The target was the mycobacterial copper chaperone CopZ: MTTTILTLPGISSQMCKPAIEGIVAAIEGVAAVDVDVPAKTVTIIHRDNAARLVEAIEEEGFHVADTKMTANSTEVAIELSDYAI

The starting binder was a nanobody, numbered here sequentially along its chain: QVQLQESGGGLVQPGSSLRLSCAASGFTFSKRFMHWVRQAPGKGPEWVSSINGKGNFINYATSVKGRFSISRDNPSKTLYLQMNSLRPEDSAVYYCARLRAGGDDDSDLSPFYRGQGTQVTVSS

The two are predicted to dock like this:
């Protein structure tokens, strides 16, 4: 499992959170997702590479300004939102 | 121009059903997630449901899960919300919505393109 943190400057309000989490949760290989509205970030635990995540988000009209990845995804998954697939 | 127009609201008794419709134009409807959001008087807006472009991924707020059903017809560019077992707490203006990036304030509805909404009132 890989943890990817995307920065989406277009995140503007708390209503973005359930909507973007739904968009990301629909992507194959996603195990967990959490949107942090003040930080304008989307944290994703996933199996496949991050290119499909960025593609799907940009198709919905959100620019991805930054991508950060880590190798210890299992520990981060325990700390993330309970948004389930 | 993105245009969304909701219809199908009304005044009904508790336990009734209603079907809301939304006509969409000005964007590639079949490629976009669509959402229903609602706002009751004196309350903040509440996200209700989402559906992906293909219609094969659907999510609901816990308050409506099992009672409401979202669907879409891509050839007619129409979004639907079937509302069963309606309760007084479901009374609200219902908006058909599509996300838009780069909202300019803290308004809870500002991240969406939406129509004028359709009023649903559940009252005995």
């Amino acid at each position: 499992m890989t943890t990817t943190i995307l920065t989406l400057p277009g995140i503007s309000s708390q209503m973005c959170k359930p909507a973007i989490e739904g968009i990301v949760a629909a992507i194959e290989g996603v195990a967990a997702v959490d949107v942090d509205v003040p930080a304008k970030t989307v944290t994703i635990i996933h199996r496949d590479n991050a290119a499909r995540l960025v593609e799907a988000i940009e198709e919905e009209g959100f620019h991805v300004a930054d991508t950060k990845m880590t190798a210890n995804s299992t520990e981060v998954a325990i700390e993330l939102s309970d948004y389930a697939i | 121009q993105v245009q969304l127009q909701e219809s199908g609201g009304g005044l009904v008794q508790p336990g009734s059903s209603l079907r809301l419709s939304c006509a969409a134009s000005g964007f590639t409807f079949s490629k976009r997630f669509m959402h229903w959001v609602r706002q009751a008087p004196g309350k903040g807006p509440e996200w209700v449901s989402s559906i992906n472009g293909k219609g094969n991924f659907i999510n609901y707020a816990t308050s409506v899960k099992g009672r409401f059903s979202i669907s879409r017809d891509n050839p007619s560019k129409t979004l639907y919300l079937q509302m069963n077992s309606l309760r007084p707490e479901d009374s609200a203006v219902y908006y058909c919505a599509r996300l838009r990036a780069g909202g300019d304030d803290d308004s809870d509805l500002s991240p969406f393109y939406r129509g004028q909404g359709t009023q649903v009132t559940v009252s005995s």

The site lay mainly on two helical stretches of CopZ and their neighboring loops. Target residues M15, C16, P18, A19, G22, I23, A25 and A26 formed a largely nonpolar surface, with E60 and F62 alongside. The nanobody covered it with all three complementarity-determining regions (CDRs) and with framework residues V37 and W47. Every structure and binding effect described here was computed by structure prediction, and none was measured.

The first design, D104G/S107D, left computed binding about the same, and the starting sequence was kept. The mutations moved a negative charge along CDR3. D104 had no stable target contact and its glycine replacement only grazed target S12, while serine and aspartate at 107 both just reached target S13.

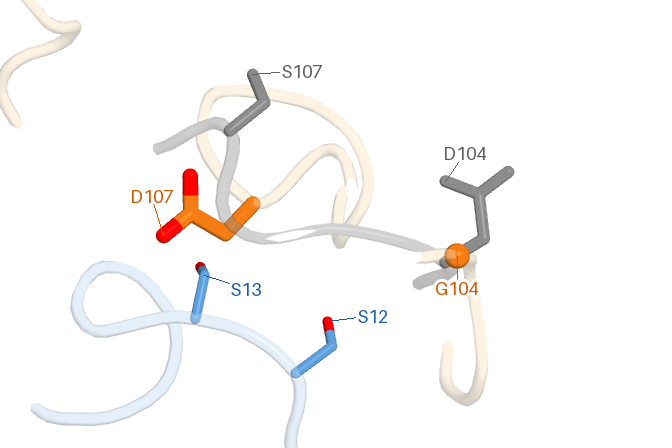
D104G/S107D near target S12 and S13, with old side chains in gray, new ones in orange and target residues in blue. These views use one predicted model apiece and draw its polar contacts as dashes; the text goes by what most predictions agree on, which may be fewer bonds.

With F57Y/L99V, predicted affinity fell. F57 in CDR2 had rested on target G22, A25 and A26, and L99 in CDR3 on target A19 and F62. The variant could not be placed reliably, so its contacts were unknown. A hydroxyl may have been unwelcome on the first nonpolar patch, or valine too short to reach the second.

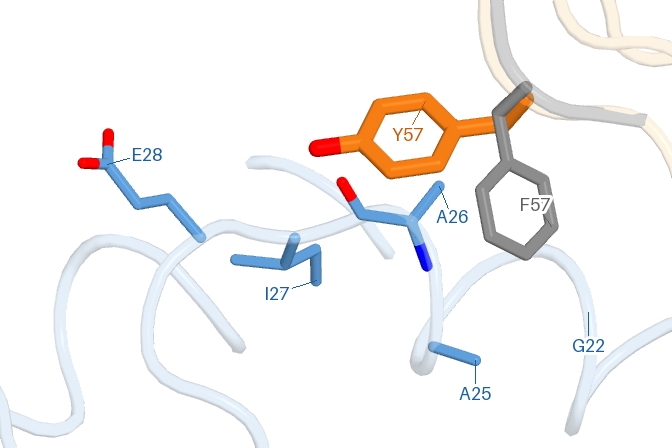
F57Y, laid onto the earlier design's pose, beside target G22, A25, A26, I27 and E28.

F33H/I58T was favored by the calculation and became the best design so far. In CDR1, F33 had lain against target G22, I23, A26 and E60, with its backbone hydrogen-bonded to E60. Histidine kept that bond and the packing against I23 and E60, and added a side-chain hydrogen bond to the glutamate. Binder F57 lost its contact with target G22, and position 58 had no lasting contact before or after. A polar ring plausibly suited this border between nonpolar and charged surface, although the two mutations were not tested separately.

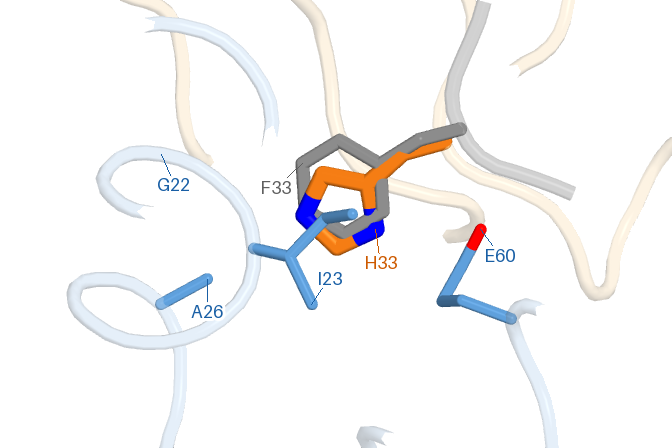
F33H among target G22, I23, A26 and E60.

Computed binding went up on adding A101G/D106N, and both mutations were carried forward. A101 had packed against target F62, whereas glycine only skimmed E60, G61 and F62. The backbone hydrogen bond between binder G102 and target G10 disappeared, and position 106 stayed out of steady contact. These losses did not explain the gain, though glycine may have let CDR3 adopt a more comfortable conformation.

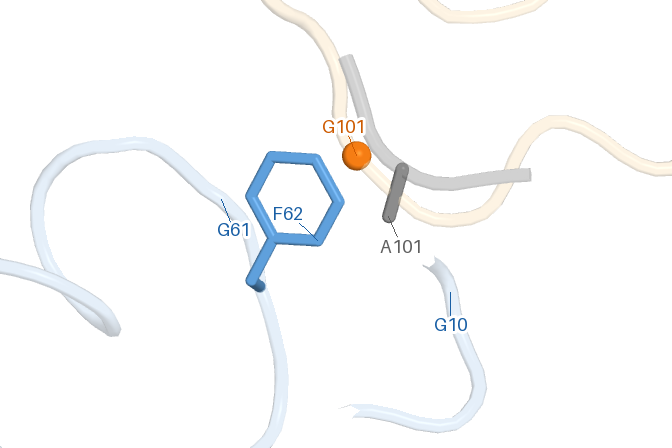
A101G beside target G10, G61 and F62.

F57D/F112Y made predicted affinity fall sharply. F57 had covered target A25 and A26, and F112 in CDR3 had covered target M15 and A19. No dependable pose emerged for the variant. Both mutations brought polar groups to nonpolar patches, where shedding water would probably have gone unrewarded.

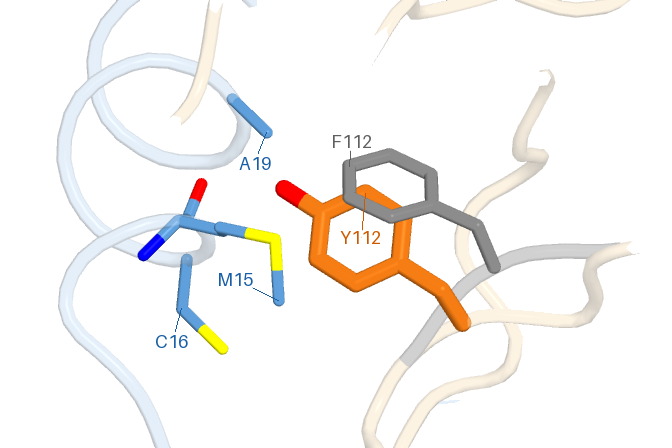
F112Y near target M15, C16 and A19.

The calculation strongly disfavored H33N/F57H. Asparagine still lay against target I23 and E60 and hydrogen-bonded to E60 through its side chain, but the backbone bond was gone. H57 packed against target A26 and bonded to its backbone, while giving up A25. The pose shifted, and binder R32 lost the packing and salt bridge it had been making with target E60. The new hydrogen bonds apparently did not repay the disturbance.

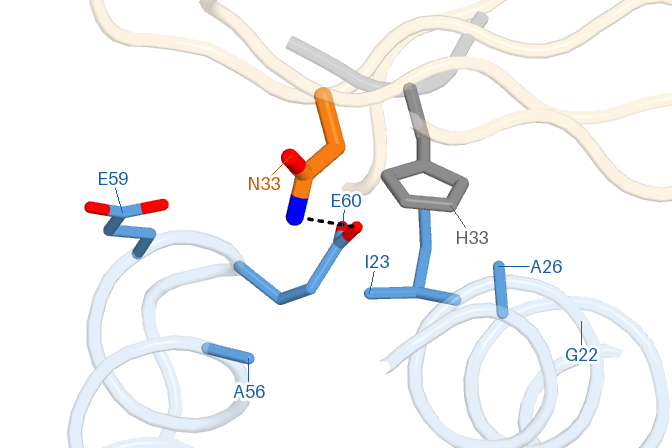
H33N with target G22, I23, A26, A56, E59 and E60.

For S50T/G103R, computed binding went down steeply. S50 in CDR2 had lightly touched target A19, and threonine brushed P18 and G22 instead. G103 in CDR3 had no steady partner, and arginine just reached target G10. Such faint contacts did not account for so large an effect.

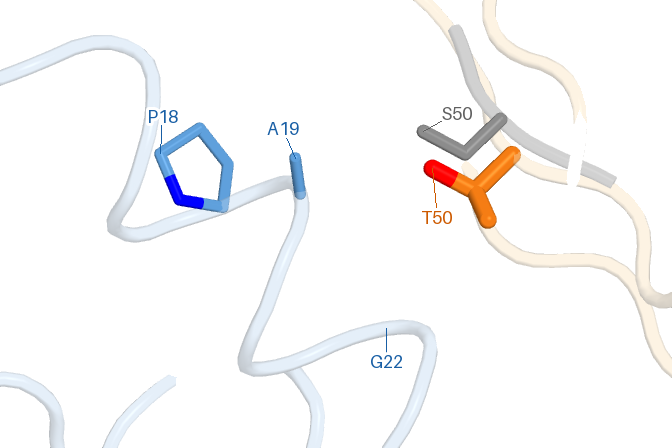
S50T beside target P18, A19 and G22.

R100Y/L109M brought a large fall in predicted affinity. R100 had only grazed target G61, L109 had made no stable contact, and the variant's placement was uncertain. The contacts offered no explanation, although these residues may have helped to shape CDR3.

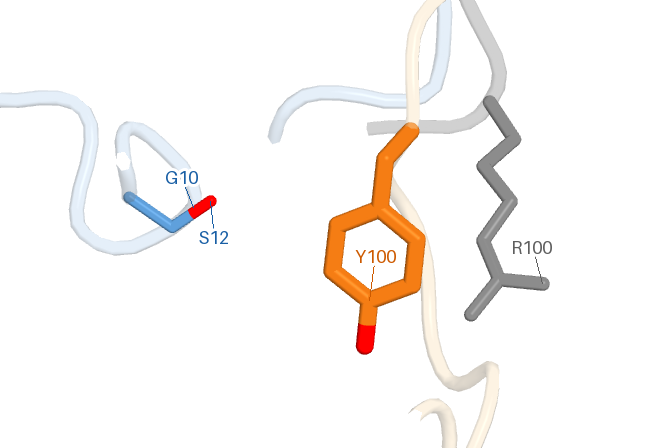
R100Y near target G10 and S12.

H33Y/F57Y was heavily disfavored. H33 had fitted against target I23 and E60, and F57 against target A25 and A26, but the double tyrosine variant had no trustworthy pose. F57Y had now appeared in two losing designs, which suggested, without isolating it, that the hydroxyl was poorly accommodated.

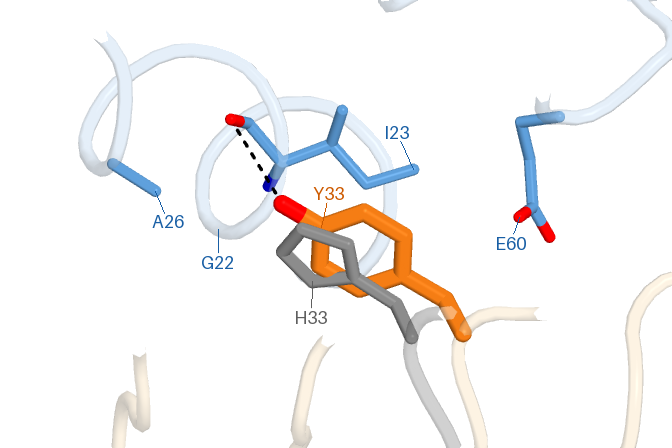
H33Y among target G22, I23, A26 and E60.

Computed binding went far down with F57V/L109N. The mutations removed the ring that lay on target A25 and A26, along with a leucine that had no steady target contact, and the complex could not be modelled with confidence. Valine is nonpolar but short, and may have been unable to cover the two alanines. L109N could also have contributed.

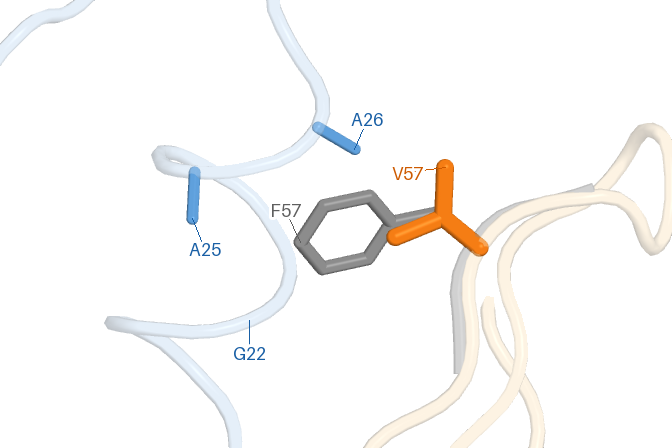
F57V, laid onto the earlier design's pose, beside target G22, A25 and A26.

With S50T/G103A, predicted affinity fell steeply. Threonine lost the light touch of S50 on target A19, while alanine gained a marginal one on target G10. Again the contacts explained little. Since a small residue at 103 fared poorly too, the earlier loss was unlikely to have come from arginine's charge or bulk alone. The shared S50T and the removal of glycine both remained possible causes.

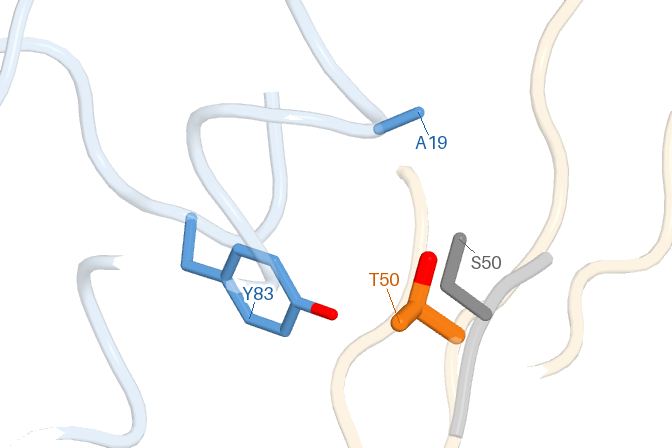
S50T with target A19 and Y83.

R32H/H33W was disfavored by the calculation. R32 had held target E60 through packing, a salt bridge and a hydrogen bond to its backbone, whereas histidine scarcely reached E59 and E60. Tryptophan at 33 spread over target G22 and A26 as well as I23 and E60, but lacked the backbone bond to E60. Binder P111 gained contact with target S13, and binder F57 lost target A25. Broader packing seemed a poor exchange for the polar hold on the glutamate.

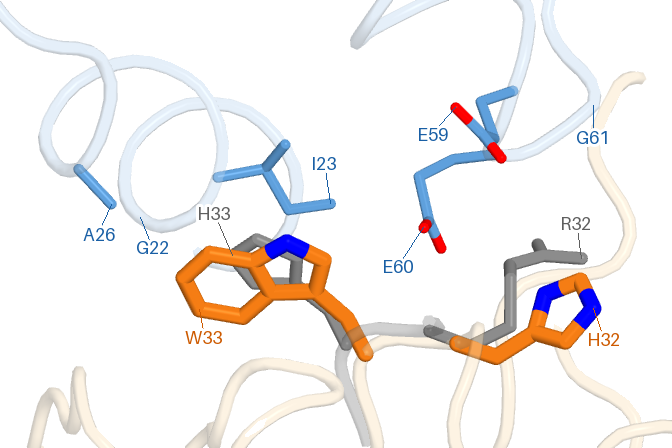
R32H/H33W among target G22, I23, A26, E59, E60 and G61.

Predicted affinity rose with K54D/S107D, which became the best design so far. Neither position had a stable target contact before or after, but the backbone of binder D108 gained a hydrogen bond to target S13. The effect was presumably indirect, arising from loop conformation or the more negative charge. S107D had earlier been part of a neutral pair in a different background, so the credit could not be assigned.

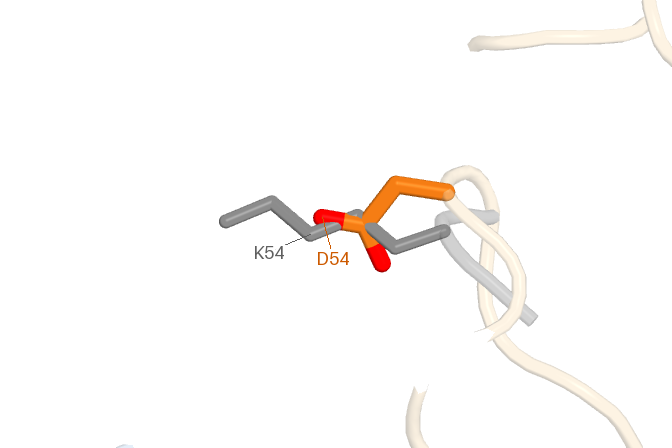
K54D, with no target residue close enough to be drawn.

H33F/N106D, which restored two starting residues, made little difference to computed binding and was not kept. Phenylalanine gave up the side-chain hydrogen bond to target E60, retained the backbone bond and recovered packing against target G22 and A26. Position 106 still had no steady contact. In this background, extra packing and a polar bond appeared roughly interchangeable, which weakened the case that histidine itself was needed.

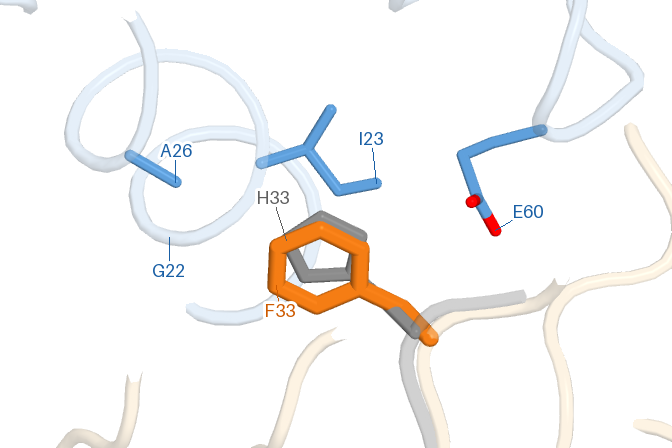
H33F among target G22, I23, A26 and E60.

G101D/G103N sent computed binding sharply down. G101 had skimmed target G10, E60, G61 and F62, and aspartate settled against G61. At 103, light contacts with target G10 and S12 gave way to equally light ones with G10 and H63. Binder G102 gained a backbone bond to target G61 and binder P111 reached target M15, but the bond from D108 to target S13 was lost. Replacing two glycines may have strained the loop, and the new carboxylate may have been repelled by target E60.

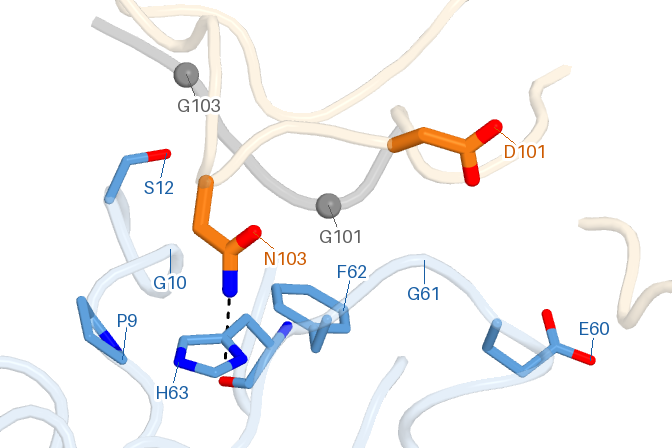
G101D/G103N with target P9, G10, S12, E60, G61, F62 and H63.

G103Y/D108T lowered predicted affinity. Tyrosine found no lasting contact where glycine had brushed target G10 and S12. Threonine at 108 lost the backbone bond to target S13 and only grazed M15. A side chain can influence where its backbone lies, so either mutation may have moved the loop out of bonding position.

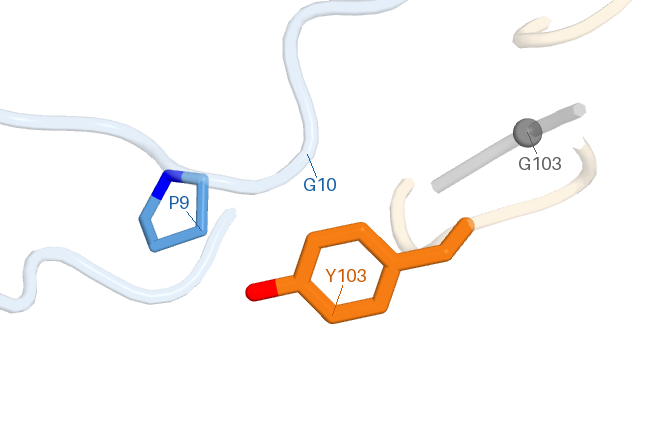
G103Y near target P9 and G10, with the old binder laid onto the new pose.

The calculation disfavored G103L/D108H. Neither new residue made steady contact, so both the light approach to target G10 and S12 and the hydrogen bond to target S13 were gone. This again suggested a loop conformation that relied on glycine at 103, aspartate at 108, or both.

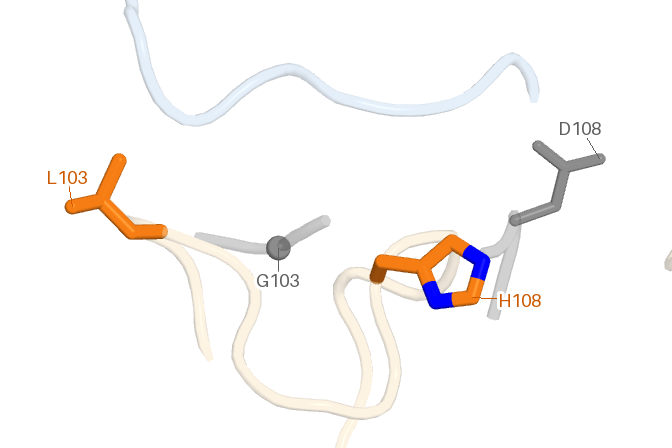
G103L/D108H, with the old binder laid onto the new pose and no target residue close enough to be drawn.

The best design overall carried F33H/K54D/I58T/A101G/D106N/S107D. Its computed binding was far above that of the starting nanobody, and its interface was predicted with confidence. Its sequence was: QVQLQESGGGLVQPGSSLRLSCAASGFTFSKRHMHWVRQAPGKGPEWVSSINGDGNFTNYATSVKGRFSISRDNPSKTLYLQMNSLRPEDSAVYYCARLRGGGDDNDDLSPFYRGQGTQVTVSS

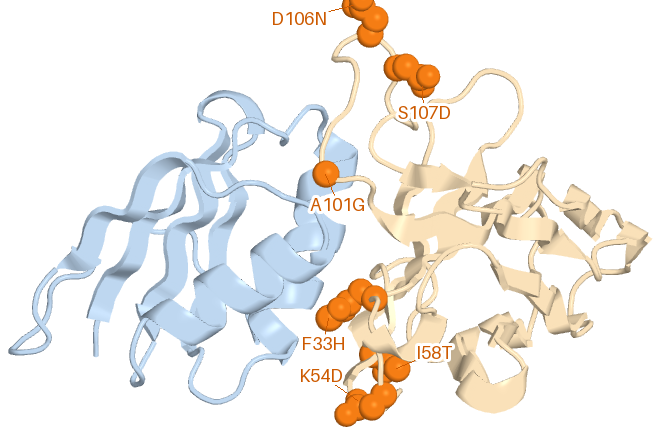
The whole final complex, with the target in pale blue, the binder in pale orange and side chains that differ from the start as orange spheres.

The predictions favored a binder that covered the helical surface of CopZ with nonpolar and aromatic side chains. Binder V37, P45, W47 and F112 surrounded target M15, while binder H35, L99 and F112 met target A19. W47 also reached target P18, L99 target F62, and P111 target C16. Over target A25 and A26, phenylalanine was preferred at binder position 57: every design with tyrosine, histidine, aspartate or valine there lost ground, although each carried a second mutation.

Beside this surface, the predictions favored a polar hold on target E60, with arginine at binder position 32 and a medium-sized ring, histidine or phenylalanine, at 33 to preserve the backbone hydrogen bond. In CDR3 they favored glycines at 101 and 103 and a backbone bond from D108 to target S13. On the evidence of paired mutations, the changes to avoid were polar groups on the nonpolar patches, a loosened hold on E60, any side chain at 103, threonine at 50, and replacement of R100 or L109 merely because they made little contact with the target.